# Substitutions in a minibinder against a bacterial DUF2188 domain-containing protein

The target was a bacterial DUF2188 domain-containing protein.

Target sequence: MSGKNQWVVRNGDKWGVRGEGNDRLTSVHDTQQEAFERARDIARNQGSEVLIQGEDGKIRERNSYGKDPFPPPG

Starting binder sequence: MSLKEFEVKKSVKRGKKETRGFIRLRKGNKDLKVRAIRPKDPNDPYIEIHFQVDMDFSDEEFEILTKLTKKEIYKLLQ

Backbone model:
Amino acid sequence: MSGKNQWVVRNGDKWGVRGEGNDRLTSVHDTQQEAFERARDIARNQGSEVLIQGEDGKIRERNSYGKDPFPPPG
Amino acid sequence: MSLKEFEVKKSVKRGKKETRGFIRLRKGNKDLKVRAIRPKDPNDPYIEIHFQVDMDFSDEEFEILTKLTKKEIYKLLQ
């Protein structure tokens, strides 16, 4: 089961969570850690990834939840 | 692009409740760290994998290396 990857992006002095492909933030949080925790909960529930942007707009972290079985398929 | 272009360090810690794997790739100012957690729980057959890059990686390079290092992480966690 796989849903949209979740993005943690800077939103002024706060931090936003956005589903991949959406223009609108799902939520806004006071700290990056709070935004990450919300994004992680969403990603774990639907088996997707969390991508975290740095201030330069590039992806700095990628965290995979629930779609990497061990042992690997096949 | 190939892992052979990088200085590669690998480590693994096998704990009571989980096995943790670590890979670090370095080349000049480029630095990629991969951390994986494999629970020792038969009801949780999934691993968590965390990729972190320094500022000198492009998004394309990050995506390619994510795929290559994931293969190495799986070998490390065996």

Every structure and change in binding described here was computed, not measured.

## Candidate 1: I47Y and I49S

Together, I47Y and I49S were predicted to be very harmful to binding. In the starting design, loop residue I47 had lain against target D68 and F70, while I49, on strand 4, had shared a backbone hydrogen bond with target S64 and touched D68. The variant could not be placed reliably, and neither substitution could be blamed alone. The starting design remained the reference, the best binder so far.

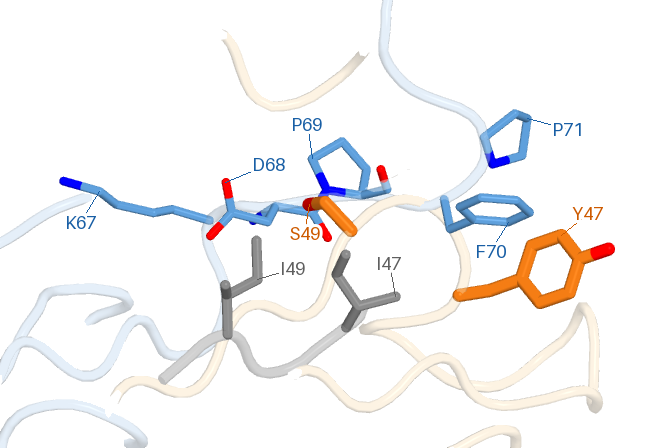
I47Y and I49S overlaid on the earlier pose near target D68 and F70, with old side chains gray, new ones orange and target residues blue. The close-ups each come from a single predicted structure, whose polar contacts are dashed; a bond that most other predictions lack is treated as absent in the text.

## Candidate 2: F62D

With F62D, predicted binding was lower. From helix 1, the binder's phenylalanine had covered target I59, R60, E61 and R62; with aspartate, no dependable complex emerged. A small, charged group probably could not replace that broad nonpolar surface, and F62 stayed.

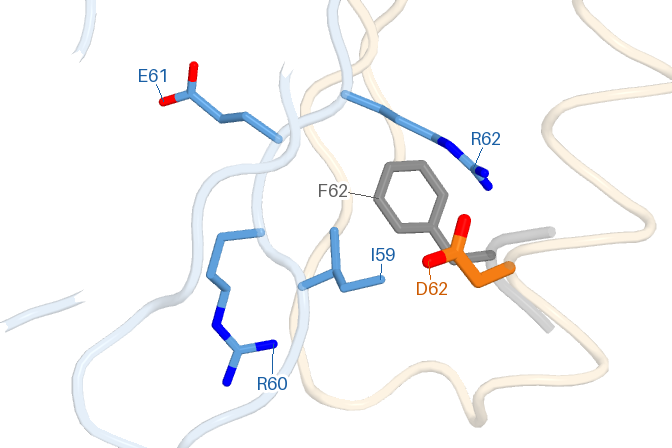
F62D overlaid on the earlier pose beside target I59, R60, E61 and R62.

## Candidate 3: P45R

Judged against the reference, the P45R variant's modelled hold was firmer. The loop proline had made a backbone hydrogen bond with target F70. Arginine also bonded to that backbone, and added packing, a backbone hydrogen bond and a salt bridge with target D68. Binder R38 gained a salt bridge to D68 too, while I47 shifted its backbone bond to target G66. Positive charge around the aspartate plausibly outweighed losses such as binder E48's salt bridge to target R44. This candidate became the reference.

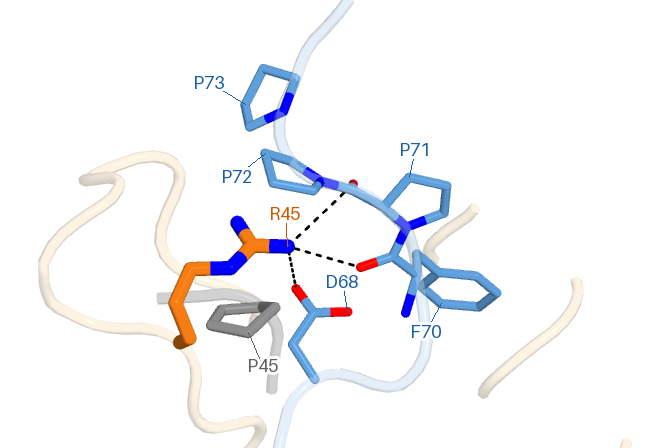
P45R beside target D68, F70 and P71 to P73.

## Candidate 4: V53A

If V53A were adopted, the target was expected to be held more weakly. Alanine preserved strand 4's backbone hydrogen bond with target R60 but lost valine's packing against that residue. Strand pairing apparently needed side-chain support here, so valine was retained.

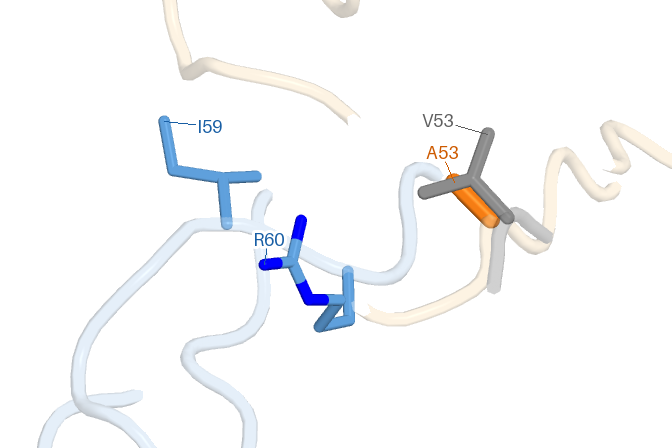
V53A beside target I59 and R60.

## Candidate 5: F51H

For predicted binding, F51H was inconsequential. On strand 4, histidine rested against target R62 and paired with its backbone, just as phenylalanine had. Either flat ring seemed an adequate partner for the arginine. The reference did not change.

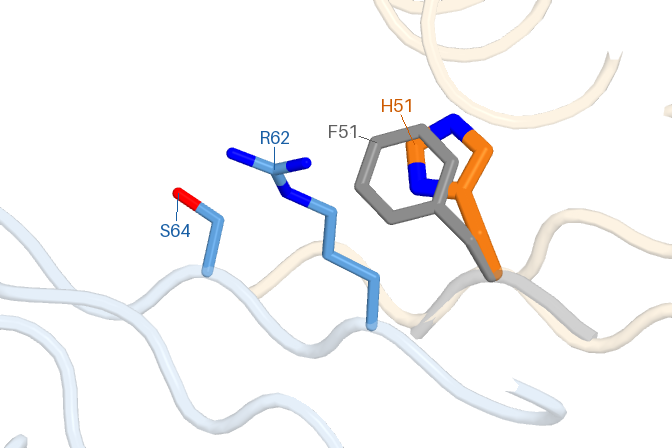
F51H near target R62 and S64.

## Candidate 6: D59L

Computed binding fell with D59L. The helix 1 aspartate had touched target K58 and I59 and hydrogen-bonded to the I59 backbone. Leucine, whose side chain cannot make such a bond, found no lasting contact. That loss likely explained the result, and D59 was kept.

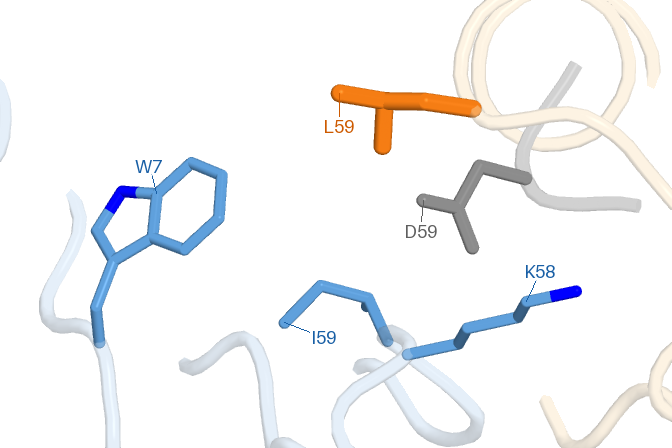
D59L with target W7, K58 and I59.

## Candidate 7: I49R

Compared with the reference, I49R gave a far looser predicted hold and was dropped. Isoleucine had paired strand 4 with the backbone of target S64, whereas the arginine variant had no trustworthy binding arrangement. A long, charged side chain may have disturbed that pairing or the binder's own packing.

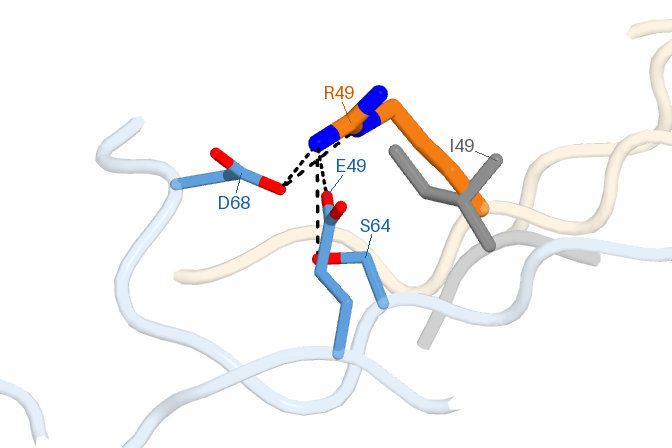
I49R near target E49, S64 and D68.

## Candidate 8: R38F

Adopting R38F was predicted to weaken the grip on the target. From strand 3, arginine had contacted target F70 and formed a salt bridge with D68. Phenylalanine kept only the F70 contact, and binder R45 and I47 each lost an interaction with D68. Bulk without charge seemed insufficient, so R38 stayed.

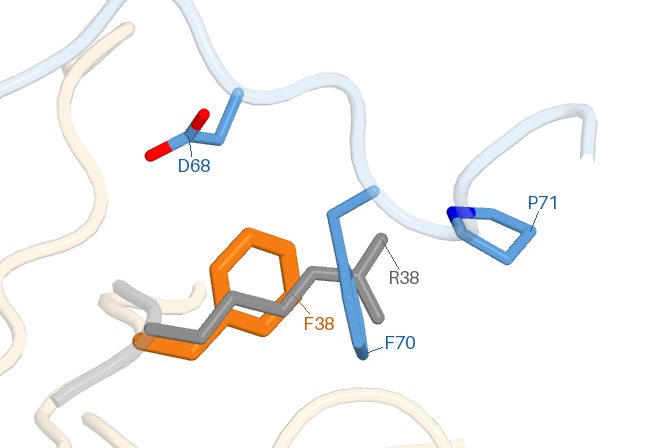
R38F beside target D68, F70 and P71.

## Candidate 9: E48R and F62Y

The combination of E48R and F62Y was severely harmful to modelled binding and was discarded. On strand 4, E48 had leaned on target Y65, while F62 had spanned target I59 to R62. The variant's placement was uncertain. Arginine might have repelled target R44, or tyrosine's hydroxyl might have fitted poorly, but the effects could not be separated.

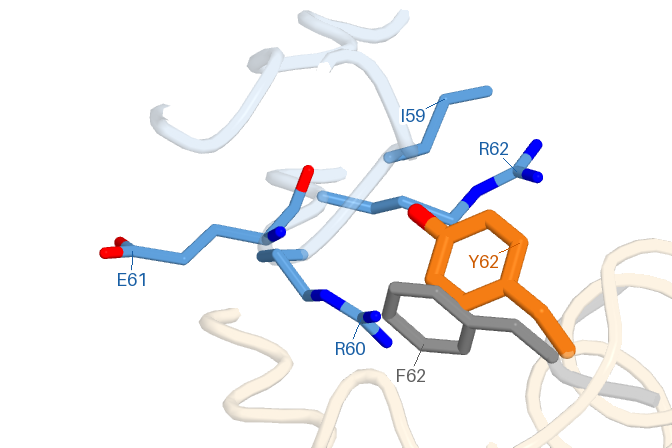
F62Y overlaid on the earlier pose near target I59 to R62.

## Candidate 10: I47M and I49K

For I47M with I49K, predicted binding was much lower. The isoleucines had made backbone hydrogen bonds with target G66 and S64, respectively, and no credible complex formed without them. The result resembled I49R, consistent with a need for a nonpolar residue at 49, although methionine's share was unknown. Both isoleucines remained.

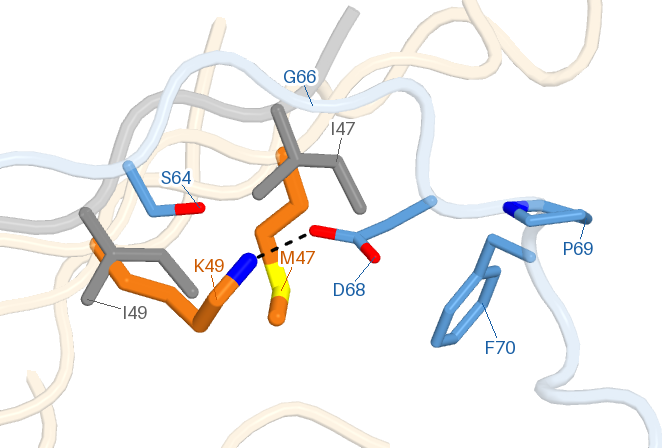
I47M and I49K near target S64, G66, D68 and F70.

## Candidate 11: D54T

Against the reference, the D54T variant's computed hold was neither firmer nor looser. Both loop residues made a backbone hydrogen bond to target R60, which presumably depended little on their side chains. The substitution was not carried forward.

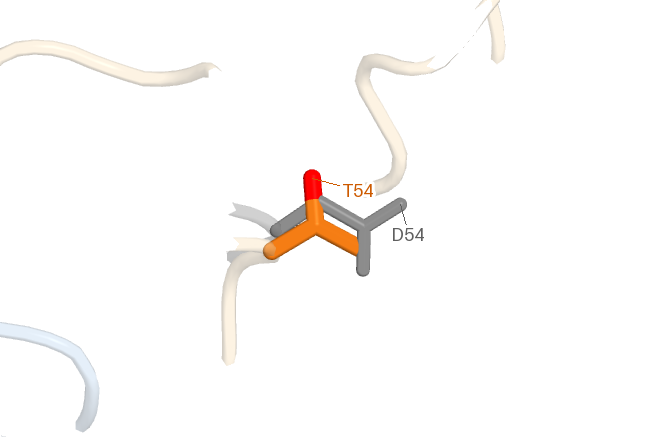
D54T, with no target residue close enough to be drawn.

## Candidate 12: Q52V

With Q52V in place, the target was expected to be held more tightly. Valine lay against target E61 as glutamine had, while binder Y46 gained contact with target Y65 and binder E48 a hydrogen bond to target N63. The local contact did not explain the gain, but beta-branched residues favor strands, so valine may have steadied strand 4. It joined R45 in the reference.

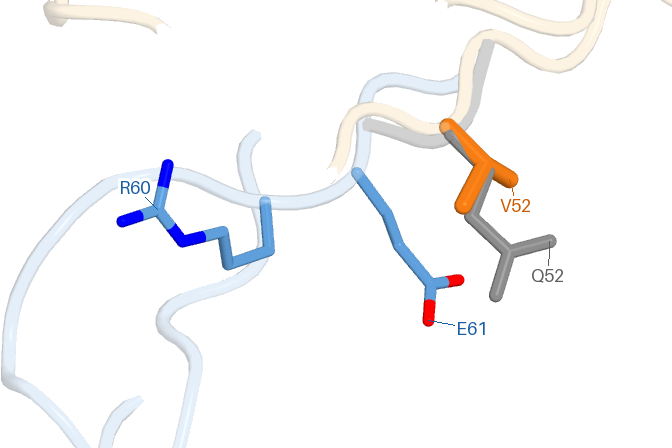
Q52V beside target R60 and E61.

## Candidate 13: E48D and F62V

Pairing E48D with F62V did great harm to predicted binding. Binder E48 had formed salt bridges with target R40 and R44, and F62 had still covered target I59 to R62. Both replacements were shorter and may have fallen short of those partners, though the modelled complex was too uncertain to tell. Neither was kept.

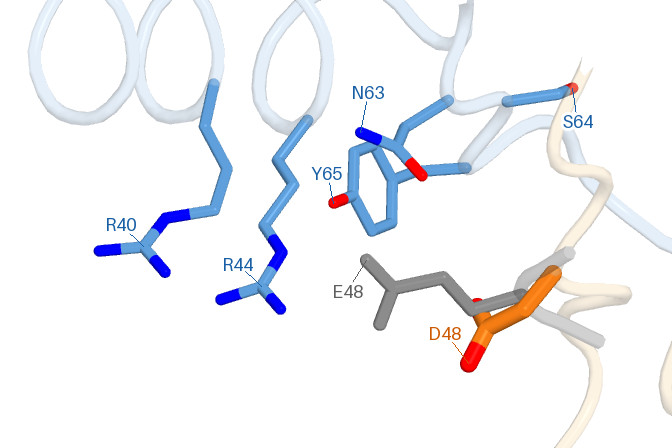
E48D among target R40, R44, N63 and Y65.

## Candidate 14: D54N and E63L

With D54N and E63L, computed binding was much higher. On helix 1, glutamate had only grazed target R62, whereas leucine settled against target I59. Binder N54 lost the backbone bond to target R60 and had no persistent contact. Elsewhere, binder T66 gained a hydrogen bond to target R62, and binder Y74 reached target P69. Nonpolar cover for I59 was a plausible cause, but neither substitution was tested alone. Both entered the reference.

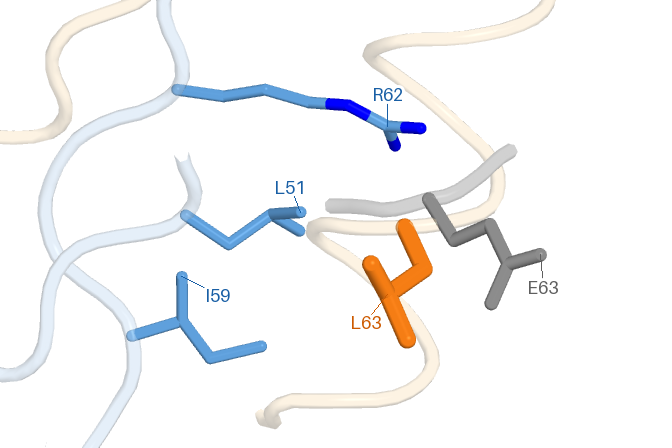
E63L with target L51, I59 and R62.

## Candidate 15: D59V and Q78T

Relative to the new reference, D59V with Q78T had a far looser modelled hold and was set aside. Valine lost aspartate's hydrogen bond to target I59 and scarcely reached that residue, which binder L63 also stopped touching. At the binder's end, threonine kept glutamine's contact with target F70. The contacts and the D59L result both pointed toward position 59, without clearing Q78T.

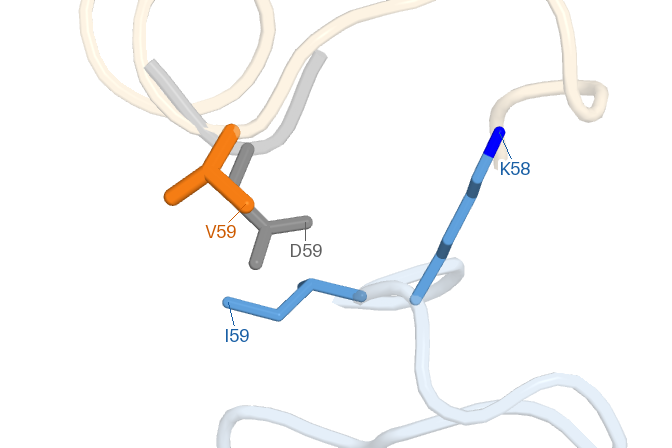
D59V beside target K58 and I59.

## Candidate 16: E48V

If E48V were adopted, the target was predicted to be held far more weakly. Valine still met target Y65 but could not form the salt bridge to R44. Binder R45 also lost its salt bridge to target D68 and its hydrogen bond to F70. Glutamate's charge and reach may therefore have helped position the neighboring loop, and it was retained.

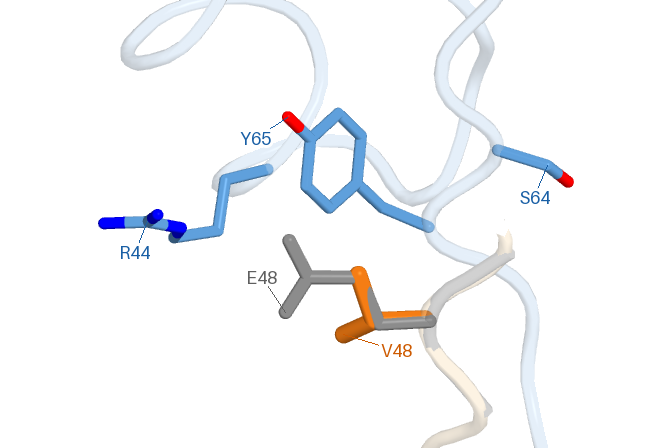
E48V near target R44, S64 and Y65.

## Candidate 17: K70L

For computed binding, K70L was very damaging. This helix 1 lysine had formed a salt bridge with target E49 in the reference, and with target D68 at the start. Leucine left the binder without a convincing docked position, suggesting that these acidic surroundings called for a positive charge. K70 stayed.

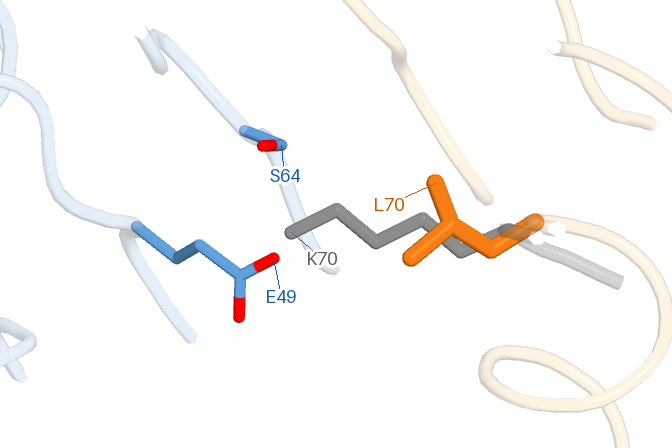
K70L near target E49 and S64.

## Candidate 18: R45P

Predicted binding dropped with the reversion R45P. Proline kept a backbone hydrogen bond with target D68 but lost the salt bridge, the packing against D68 and P72, and the bond to F70. This supported the inference that arginine's side chain mattered, and R45 remained.

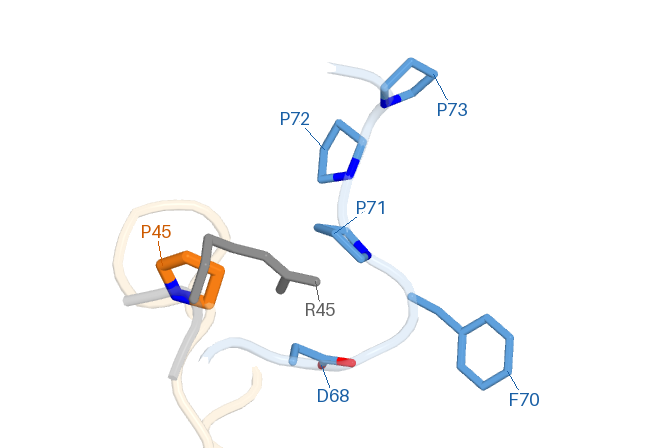
R45P beside target D68, F70 and P71 to P73.

## Candidate 19: F51H and V52N

Judged against the reference, F51H with V52N gave a much looser predicted hold. Histidine again preserved the contacts with target R62, but asparagine only brushed target R60 and E61, and binder R45 lost its salt bridge. Because F51H had been neutral in an earlier reference, suspicion fell on asparagine, a poor strand former, although a joint effect remained possible. Neither was adopted.

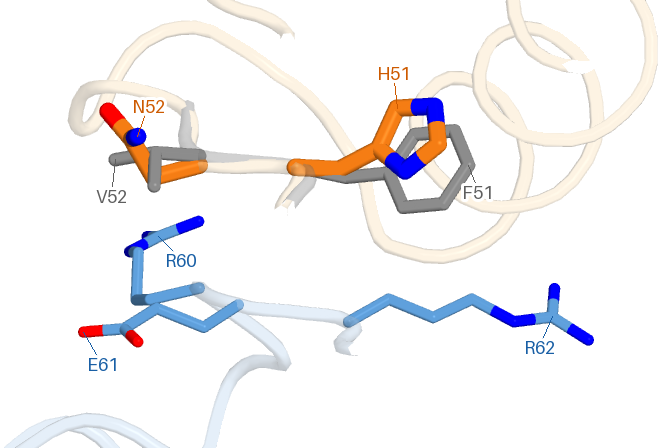
F51H and V52N beside target R60, E61 and R62.

## The resulting design and what the target favored

The best design carried P45R, Q52V, D54N and E63L, and was predicted to bind far better than the start, with a confidently modelled interface.

Final binder sequence: MSLKEFEVKKSVKRGKKETRGFIRLRKGNKDLKVRAIRPKDPNDRYIEIHFVVNMDFSDEEFLILTKLTKKEIYKLLQ

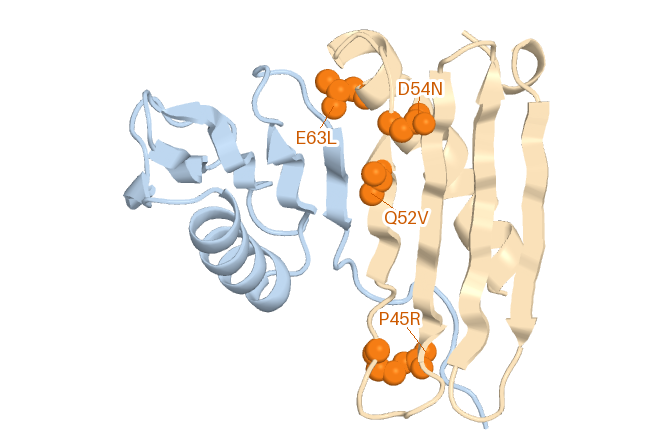
The whole final complex, with the target pale blue, the binder pale orange and side chains that differ from the start as orange spheres.

The predictions favored a binder whose residues 47 to 53 paired, backbone to backbone, with target R60 to G66. Along that stretch they preferred nonpolar, beta-branched side chains at 49, 52 and 53, and accepted phenylalanine or, as a lone change, histidine at 51. On helix 1, they favored aromatic F62 over target I59 to R62, with L63, introduced alongside N54, against target I59.

Around this packing, they favored specific polar partners: binder R38 and R45 for target D68, binder E48 for target R44, binder K70 for target E49, and binder D59 for the backbone of target I59. The changes to avoid, by these predictions, were replacing those charged residues with nonpolar ones, putting charge at binder position 49 or 62, and trimming V53 to alanine.